Researcher: The target is a Fur family ferric uptake regulator from Clostridium: MYTIDDIDYIRSKLKNNGYKLTRQRFQIINVINKNKKHMSIDEIYSKVKRKNIGLSTVYRNVIILEKVGILKCINISNSNYYEIECTGEHKVHVHAQCTECNKLIDIDESKLFKNWEIIMGKMEQNYNITVDSISMVVSSVCNKCSDSSDTWQDQIINK

The starting design is a minibinder of 85 residues: EIKVLIDFEDDEATIEIRDDGKIIYIIEIDDDDDEDWPDVAILVVDLIKEGKSPEEIEESVKEFVKENNPDAKFTFRYIEDNQNQ

Folding the sequences together gives this model.
Amino acid sequence: MYTIDDIDYIRSKLKNNGYKLTRQRFQIINVINKNKKHMSIDEIYSKVKRKNIGLSTVYRNVIILEKVGILKCINISNSNYYEIECTGEHKVHVHAQCTECNKLIDIDESKLFKNWEIIMGKMEQNYNITVDSISMVVSSVCNKCSDSSDTWQDQIINK
Amino acid sequence: EIKVLIDFEDDEATIEIRDDGKIIYIIEIDDDDDEDWPDVAILVVDLIKEGKSPEEIEESVKEFVKENNPDAKFTFRYIEDNQNQ
């Protein structure tokens, strides 16, 4: 689901690069956004082919969407995958790492940090910079390590 | 907060308007050139924020659709569930 501001943002990104928000481009964005994780071209195509969107059309539009900054390309094992670019409210990636067991936990910043625009704005104003993204690793002790800290050698479930 | 869900089937766009997750309007329009659905969604949300009645919103959508595509068909549904304020 989208706010009107989300729709205007997507349309503006395309328009600023000479492109229109077509149904095909929006359907590709929808499929990736609904999937909540990265997708290959073939995976995107499998989700949209019954909408009469051909593979070459998917490829061309994904490249446009990456060019304009709506999608980000991730290369995994020599294969390209695409996900929604962190933009405006989603330029922030947060992980927590336990200092005792070293487990990484992906933190959903949308639930914990509502006003990242304010933080980025203060950085830009105070240091005369443009912030493209924020990547944060939070050092912590997970609850299992914390609950039995001093007397236990390993309270964390080794996964 | 007012959110929008858009789906496409053939030449039709379906626009669901939700307030705090609850569907309040469903609009279906013919939009074979992708010119109308974003502006219809924006129009409806703006009119909701202005406090317009469902009838006033429907009439505005009807006028917009007729001006941009006179042969287009549309449906407009207001989902009444304690929305009479």

Where do they meet?

Modeller: The binder's first strand runs along the target's N-terminus, and its first helix lies against target Ile4, Ile7, Arg11, Leu21 and Phe26. Acidic binder loops reach target Lys20 and Arg23. All structures and outcomes here are computed predictions, with no binding measurements behind them.

Researcher: What does Phe8Ile do, in the first strand?

Modeller: It is predicted to bind worse. The phenylalanine rests against target Arg23, Phe26 and Gln27, whereas the mutant cannot be placed reliably. A smaller, branched side chain probably cannot cover that patch as a ring does.

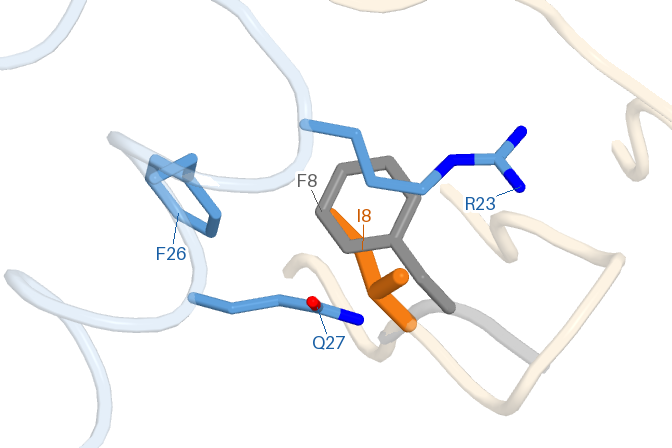
Phe8Ile, with the old side chain gray, the new one orange, and target Arg23, Phe26 and Gln27 blue. These views use one predicted model apiece and draw its polar contacts as dashes; only those that persist from model to model count as bonds in the text.

Researcher: And Glu1Lys, at the binder's N-terminus?

Modeller: That is predicted to be deleterious. The glutamate only grazes target Thr3, yet with lysine the binding arrangement becomes uncertain. So slight a contact does not explain the loss.

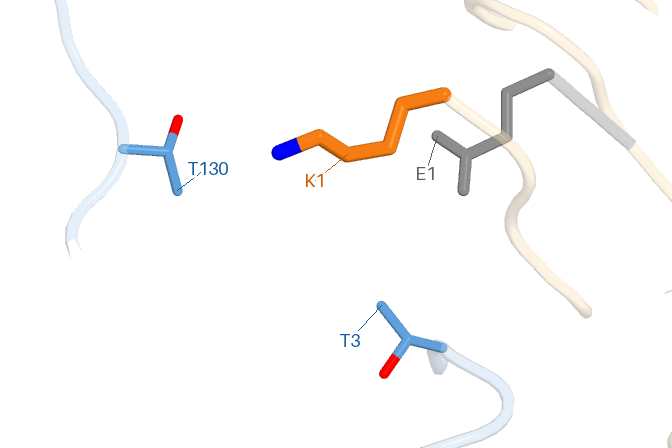
Glu1Lys with target Thr3 and Thr130.

Researcher: What about Val4Ala, in the first strand?

Modeller: This mutant is predicted to bind far worse. The valine makes a backbone-to-backbone hydrogen bond with target Tyr2 and packs against target Ile7; with alanine, no dependable complex emerges. Alanine has the same backbone groups, so lost hydrophobic packing is the likelier cause.

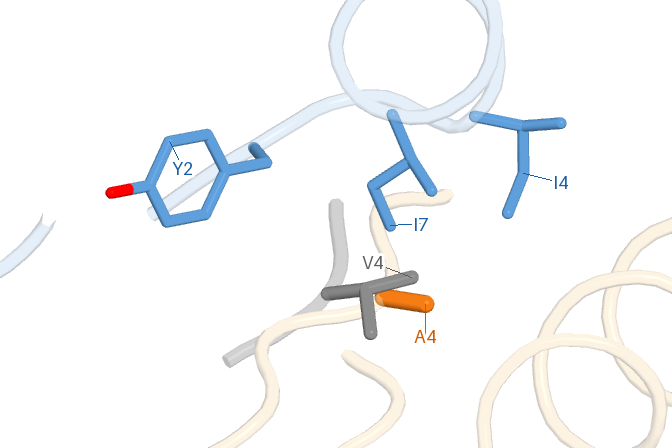
Val4Ala laid onto the earlier design's pose, with target Tyr2, Ile4 and Ile7.

Researcher: How does Ile42Arg fare, in the first helix?

Modeller: It is predicted to bind better, and becomes the parent on which further mutations are made. Both side chains touch target Ile4, and the backbone of binder Asp31 gains a hydrogen bond to target Arg23. Arginine may preserve the packing through its aliphatic stem while bringing positive charge near target Asp8.

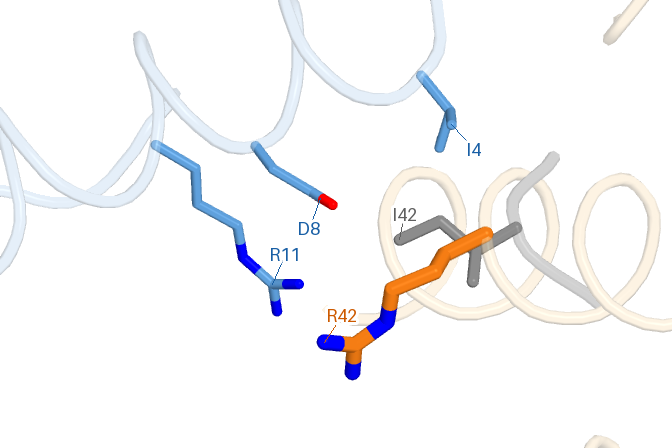
Ile42Arg with target Ile4, Asp8 and Arg11.

Researcher: And Arg42Phe at the same position?

Modeller: The mutation is predicted to be strongly deleterious, so arginine stays. The ring reaches beyond target Ile4 to Ile7, Asp8 and Arg11, but binder Asp33 and Asp34 lose hydrogen bonds to target Lys20 and Arg23. Despite touching more, a rigid, uncharged ring may fit this partly charged surface poorly.

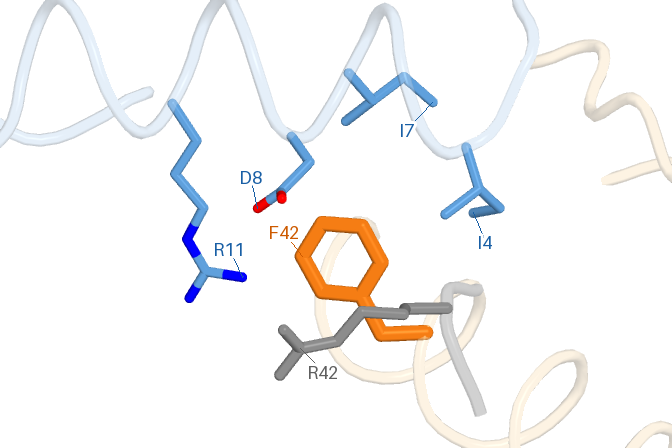
Arg42Phe with target Ile4, Ile7, Asp8 and Arg11.

Researcher: What happens with Pro38Leu, earlier in that helix?

Modeller: Predicted binding is worse. Leucine keeps proline's contact with target Arg11 and adds target Ile7. Around target Arg23, however, binder Asp34 loses packing and a hydrogen bond, while binder Asp31 trades its backbone hydrogen bond for a salt bridge. Leucine's length may shift the neighbouring loop.

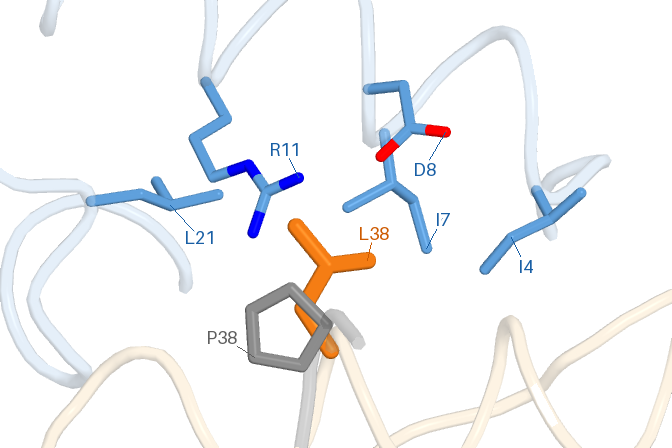
Pro38Leu with target Ile4, Ile7, Asp8, Arg11 and Leu21.

Researcher: What about Arg18Tyr, in the second strand?

Modeller: It is predicted to be neutral, and the parent stands. Either side chain lies against target Met1, so that contact seems not to need a charge.

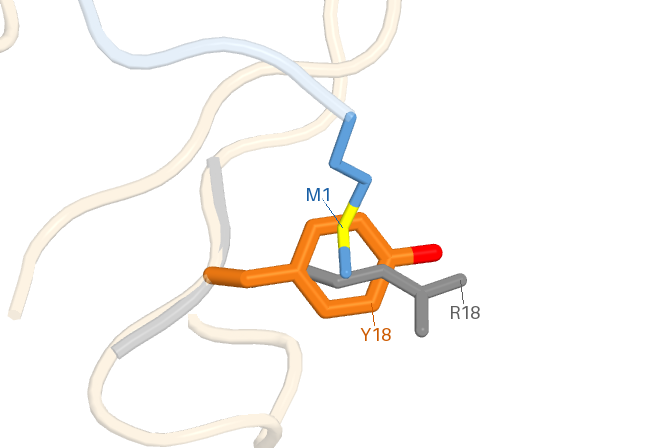
Arg18Tyr with target Met1, the old binder laid onto the new pose.

Researcher: And Pro38Val, in the first helix?

Modeller: This one is predicted to be beneficial and is carried forward. Like leucine, valine adds target Ile7 to the Arg11 contact. Binder Glu35 now touches target Arg11 and hydrogen-bonds to the backbone of target Leu21, although binder Asp33 and Asp34 give up some contacts. Reaching Ile7 is not enough in itself; valine's compact shape probably fits better.

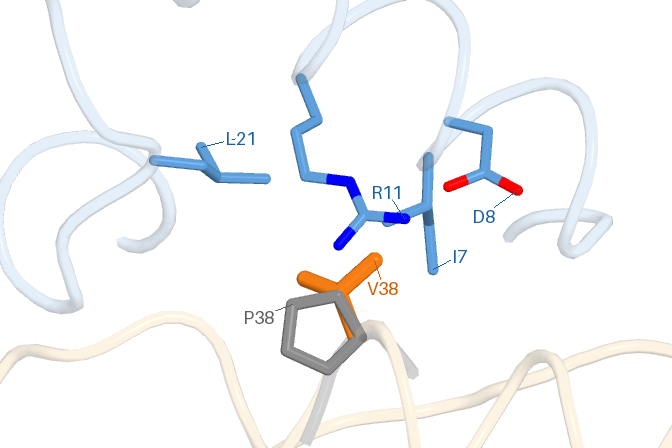
Pro38Val with target Ile7, Asp8, Arg11 and Leu21.

Researcher: What does Glu12Asp do, in the second strand?

Modeller: Predicted binding is about the same, so glutamate remains. It has no persistent target contact, and aspartate only brushes target Arg23, as befits a peripheral position.

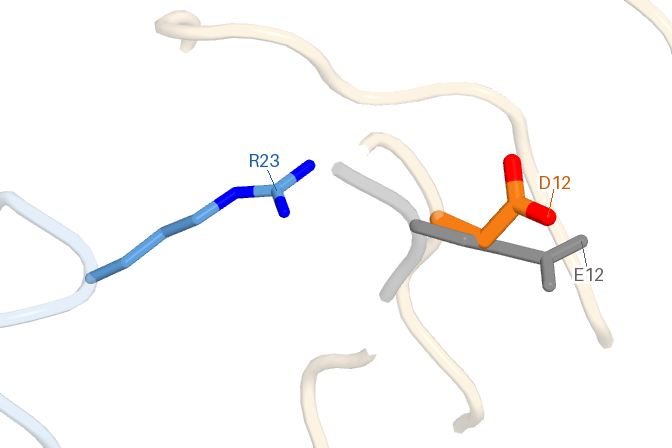
Glu12Asp with target Arg23.

Researcher: And Asp11Gln, in the adjoining loop?

Modeller: That is also predicted to be neutral and is not kept. A salt bridge with target Arg23 gives way to a glancing contact. Other binder acids nearby may make that bridge dispensable.

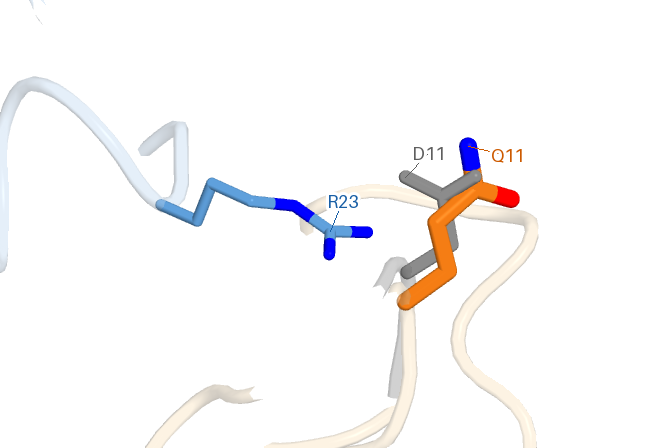
Asp11Gln with target Arg23.

Researcher: How about Lys3Ala, in the first strand?

Modeller: The mutant is predicted to bind much like the parent, which stays. Lysine lies along target Met1, Tyr2 and Thr3, while alanine touches only Met1. The extra reach apparently contributes little.

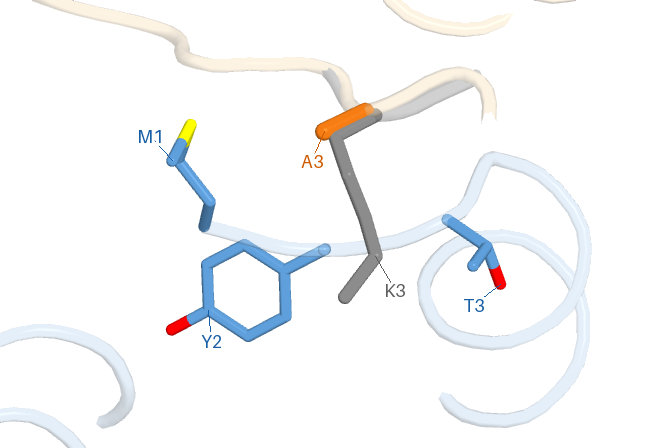
Lys3Ala with target Met1, Tyr2 and Thr3.

Researcher: What of Asp32Pro, in the loop before the first helix?

Modeller: It is predicted to bind better and becomes the parent. Aspartate hardly meets target Arg23, whereas proline's backbone hydrogen-bonds to it. Binder Glu35 gains a salt bridge with target Arg11, though binder Phe8 loses contact with target Phe26. Proline restricts the backbone and may hold this loop in a useful shape.

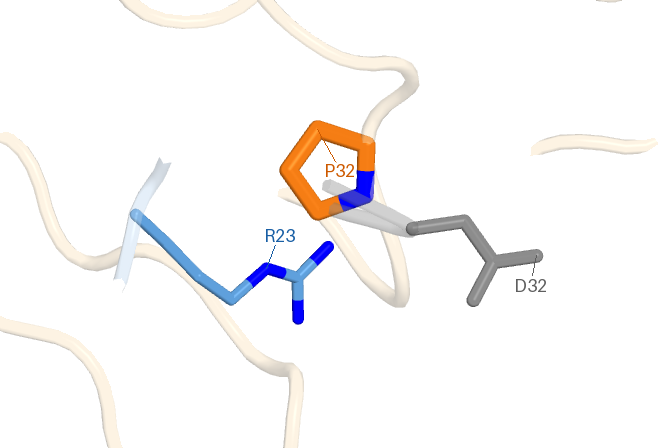
Asp32Pro with target Arg23, the old binder laid onto the new pose.

Researcher: And Glu35Lys, in the same loop?

Modeller: The charge reversal is predicted to be beneficial and is kept. Glutamate touches target Lys20, pairs with target Arg11 and hydrogen-bonds to the backbone of target Leu21; lysine merely skims Lys20. Elsewhere, binder Asp11, Asp31 and Asp34 lose salt bridges, but backbone hydrogen bonds form from binder Asp10 and Asp31 to target Arg23, and from binder Asp33 to target Lys20. The lysine's own contact does not explain the gain, which may come from the loops settling differently.

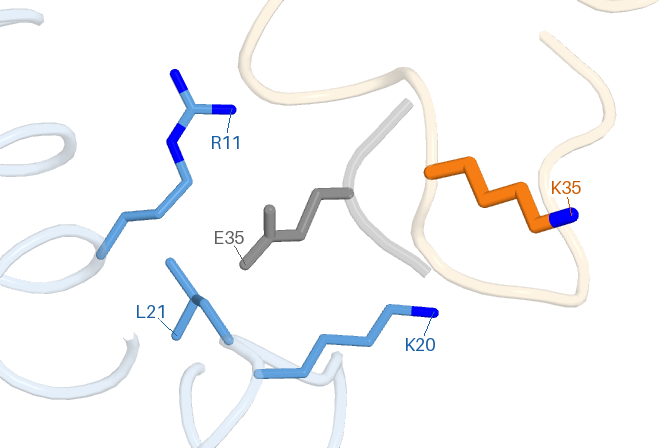
Glu35Lys with target Arg11, Lys20 and Leu21.

Researcher: What does Leu5Glu do, in the first strand?

Modeller: It is predicted to bind worse. Glutamate retains leucine's contact with target Met1 and adds a salt bridge to target Lys34, but binder Asp31, Asp33 and Asp34 lose hydrogen bonds to target Lys20 or Arg23. The new pairing may draw the binder away from its favoured position.

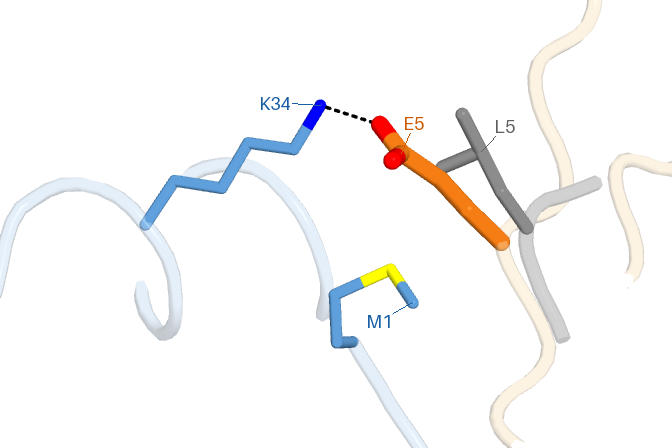
Leu5Glu with target Met1 and Lys34.

Researcher: How does Asp39Thr fare, in the first helix?

Modeller: This mutation is predicted to be deleterious. A salt bridge with target Arg11 becomes a hydrogen bond, suggesting that a hydroxyl cannot replace the negative charge here.

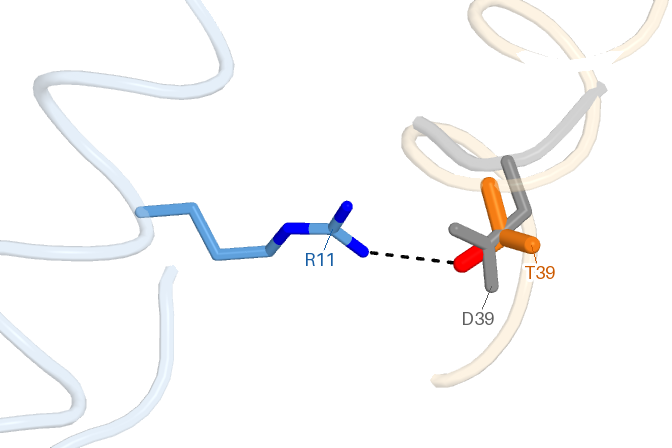
Asp39Thr with target Arg11.

Researcher: And Phe8Leu, in the first strand?

Modeller: Binding is predicted to be far worse. The parent's ring sits against target Arg23, Phe26 and Gln27, while the mutant has no reliable placement. As with isoleucine, hydrophobicity alone seems insufficient; the flat aromatic surface probably matters.

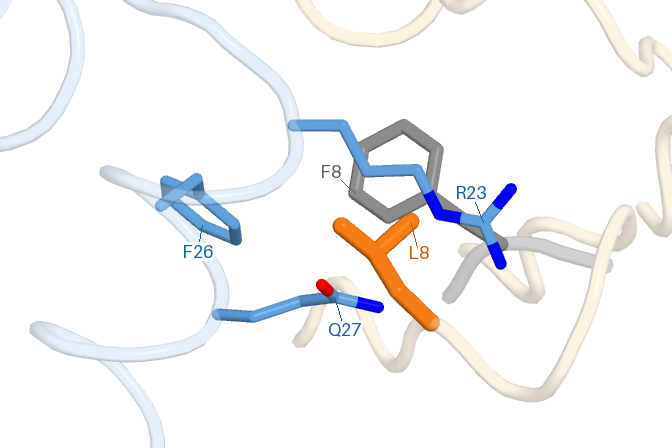
Phe8Leu with target Arg23, Phe26 and Gln27.

Researcher: Which design comes out best overall?

Modeller: The one carrying Asp32Pro + Glu35Lys + Pro38Val + Ile42Arg: EIKVLIDFEDDEATIEIRDDGKIIYIIEIDDPDDKDWVDVARLVVDLIKEGKSPEEIEESVKEFVKENNPDAKFTFRYIEDNQNQ

It is predicted to bind far better than the starting design, with a confidently modelled interface. Here binder Arg42 touches target Ile4 and forms salt bridges with target Asp5 and Asp8, while binder Asp7 pairs with target Lys51.

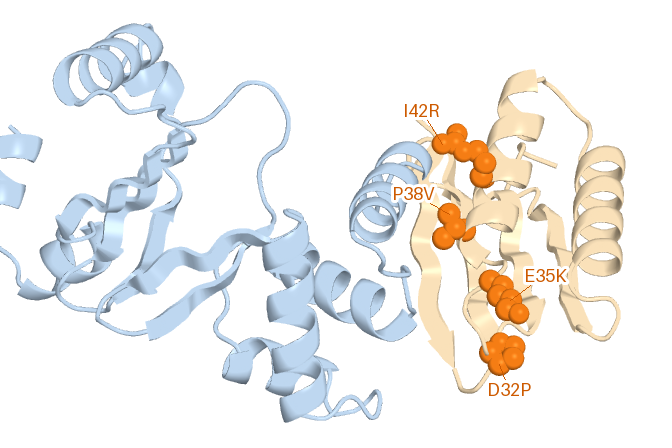
The final complex, with the target pale blue, the binder pale orange, and side chains that differ from the start as orange spheres.

Researcher: So what does this target want from a binder?

Modeller: The predictions favor a strand paired with target Tyr2, carrying Val4 against target Ile7 and aromatic Phe8 against target Arg23, Phe26 and Gln27. In the binder's helix, they favor compact Val38, acidic Asp39 facing target Arg11, and long, positive Arg42 beside the target's aspartates. Binder Trp37 and Val45 supply hydrophobic packing, though no mutant tests them. In the loop, Pro32 and Lys35 are favored, apparently by supporting backbone hydrogen bonds to target Lys20 and Arg23.

On the binder, the predictions argue against isoleucine or leucine at 8, alanine at 4, leucine at 38, threonine at 39, phenylalanine at 42, lysine at 1 and glutamate at 5. An added contact or salt bridge is best judged by what happens across the rest of the interface.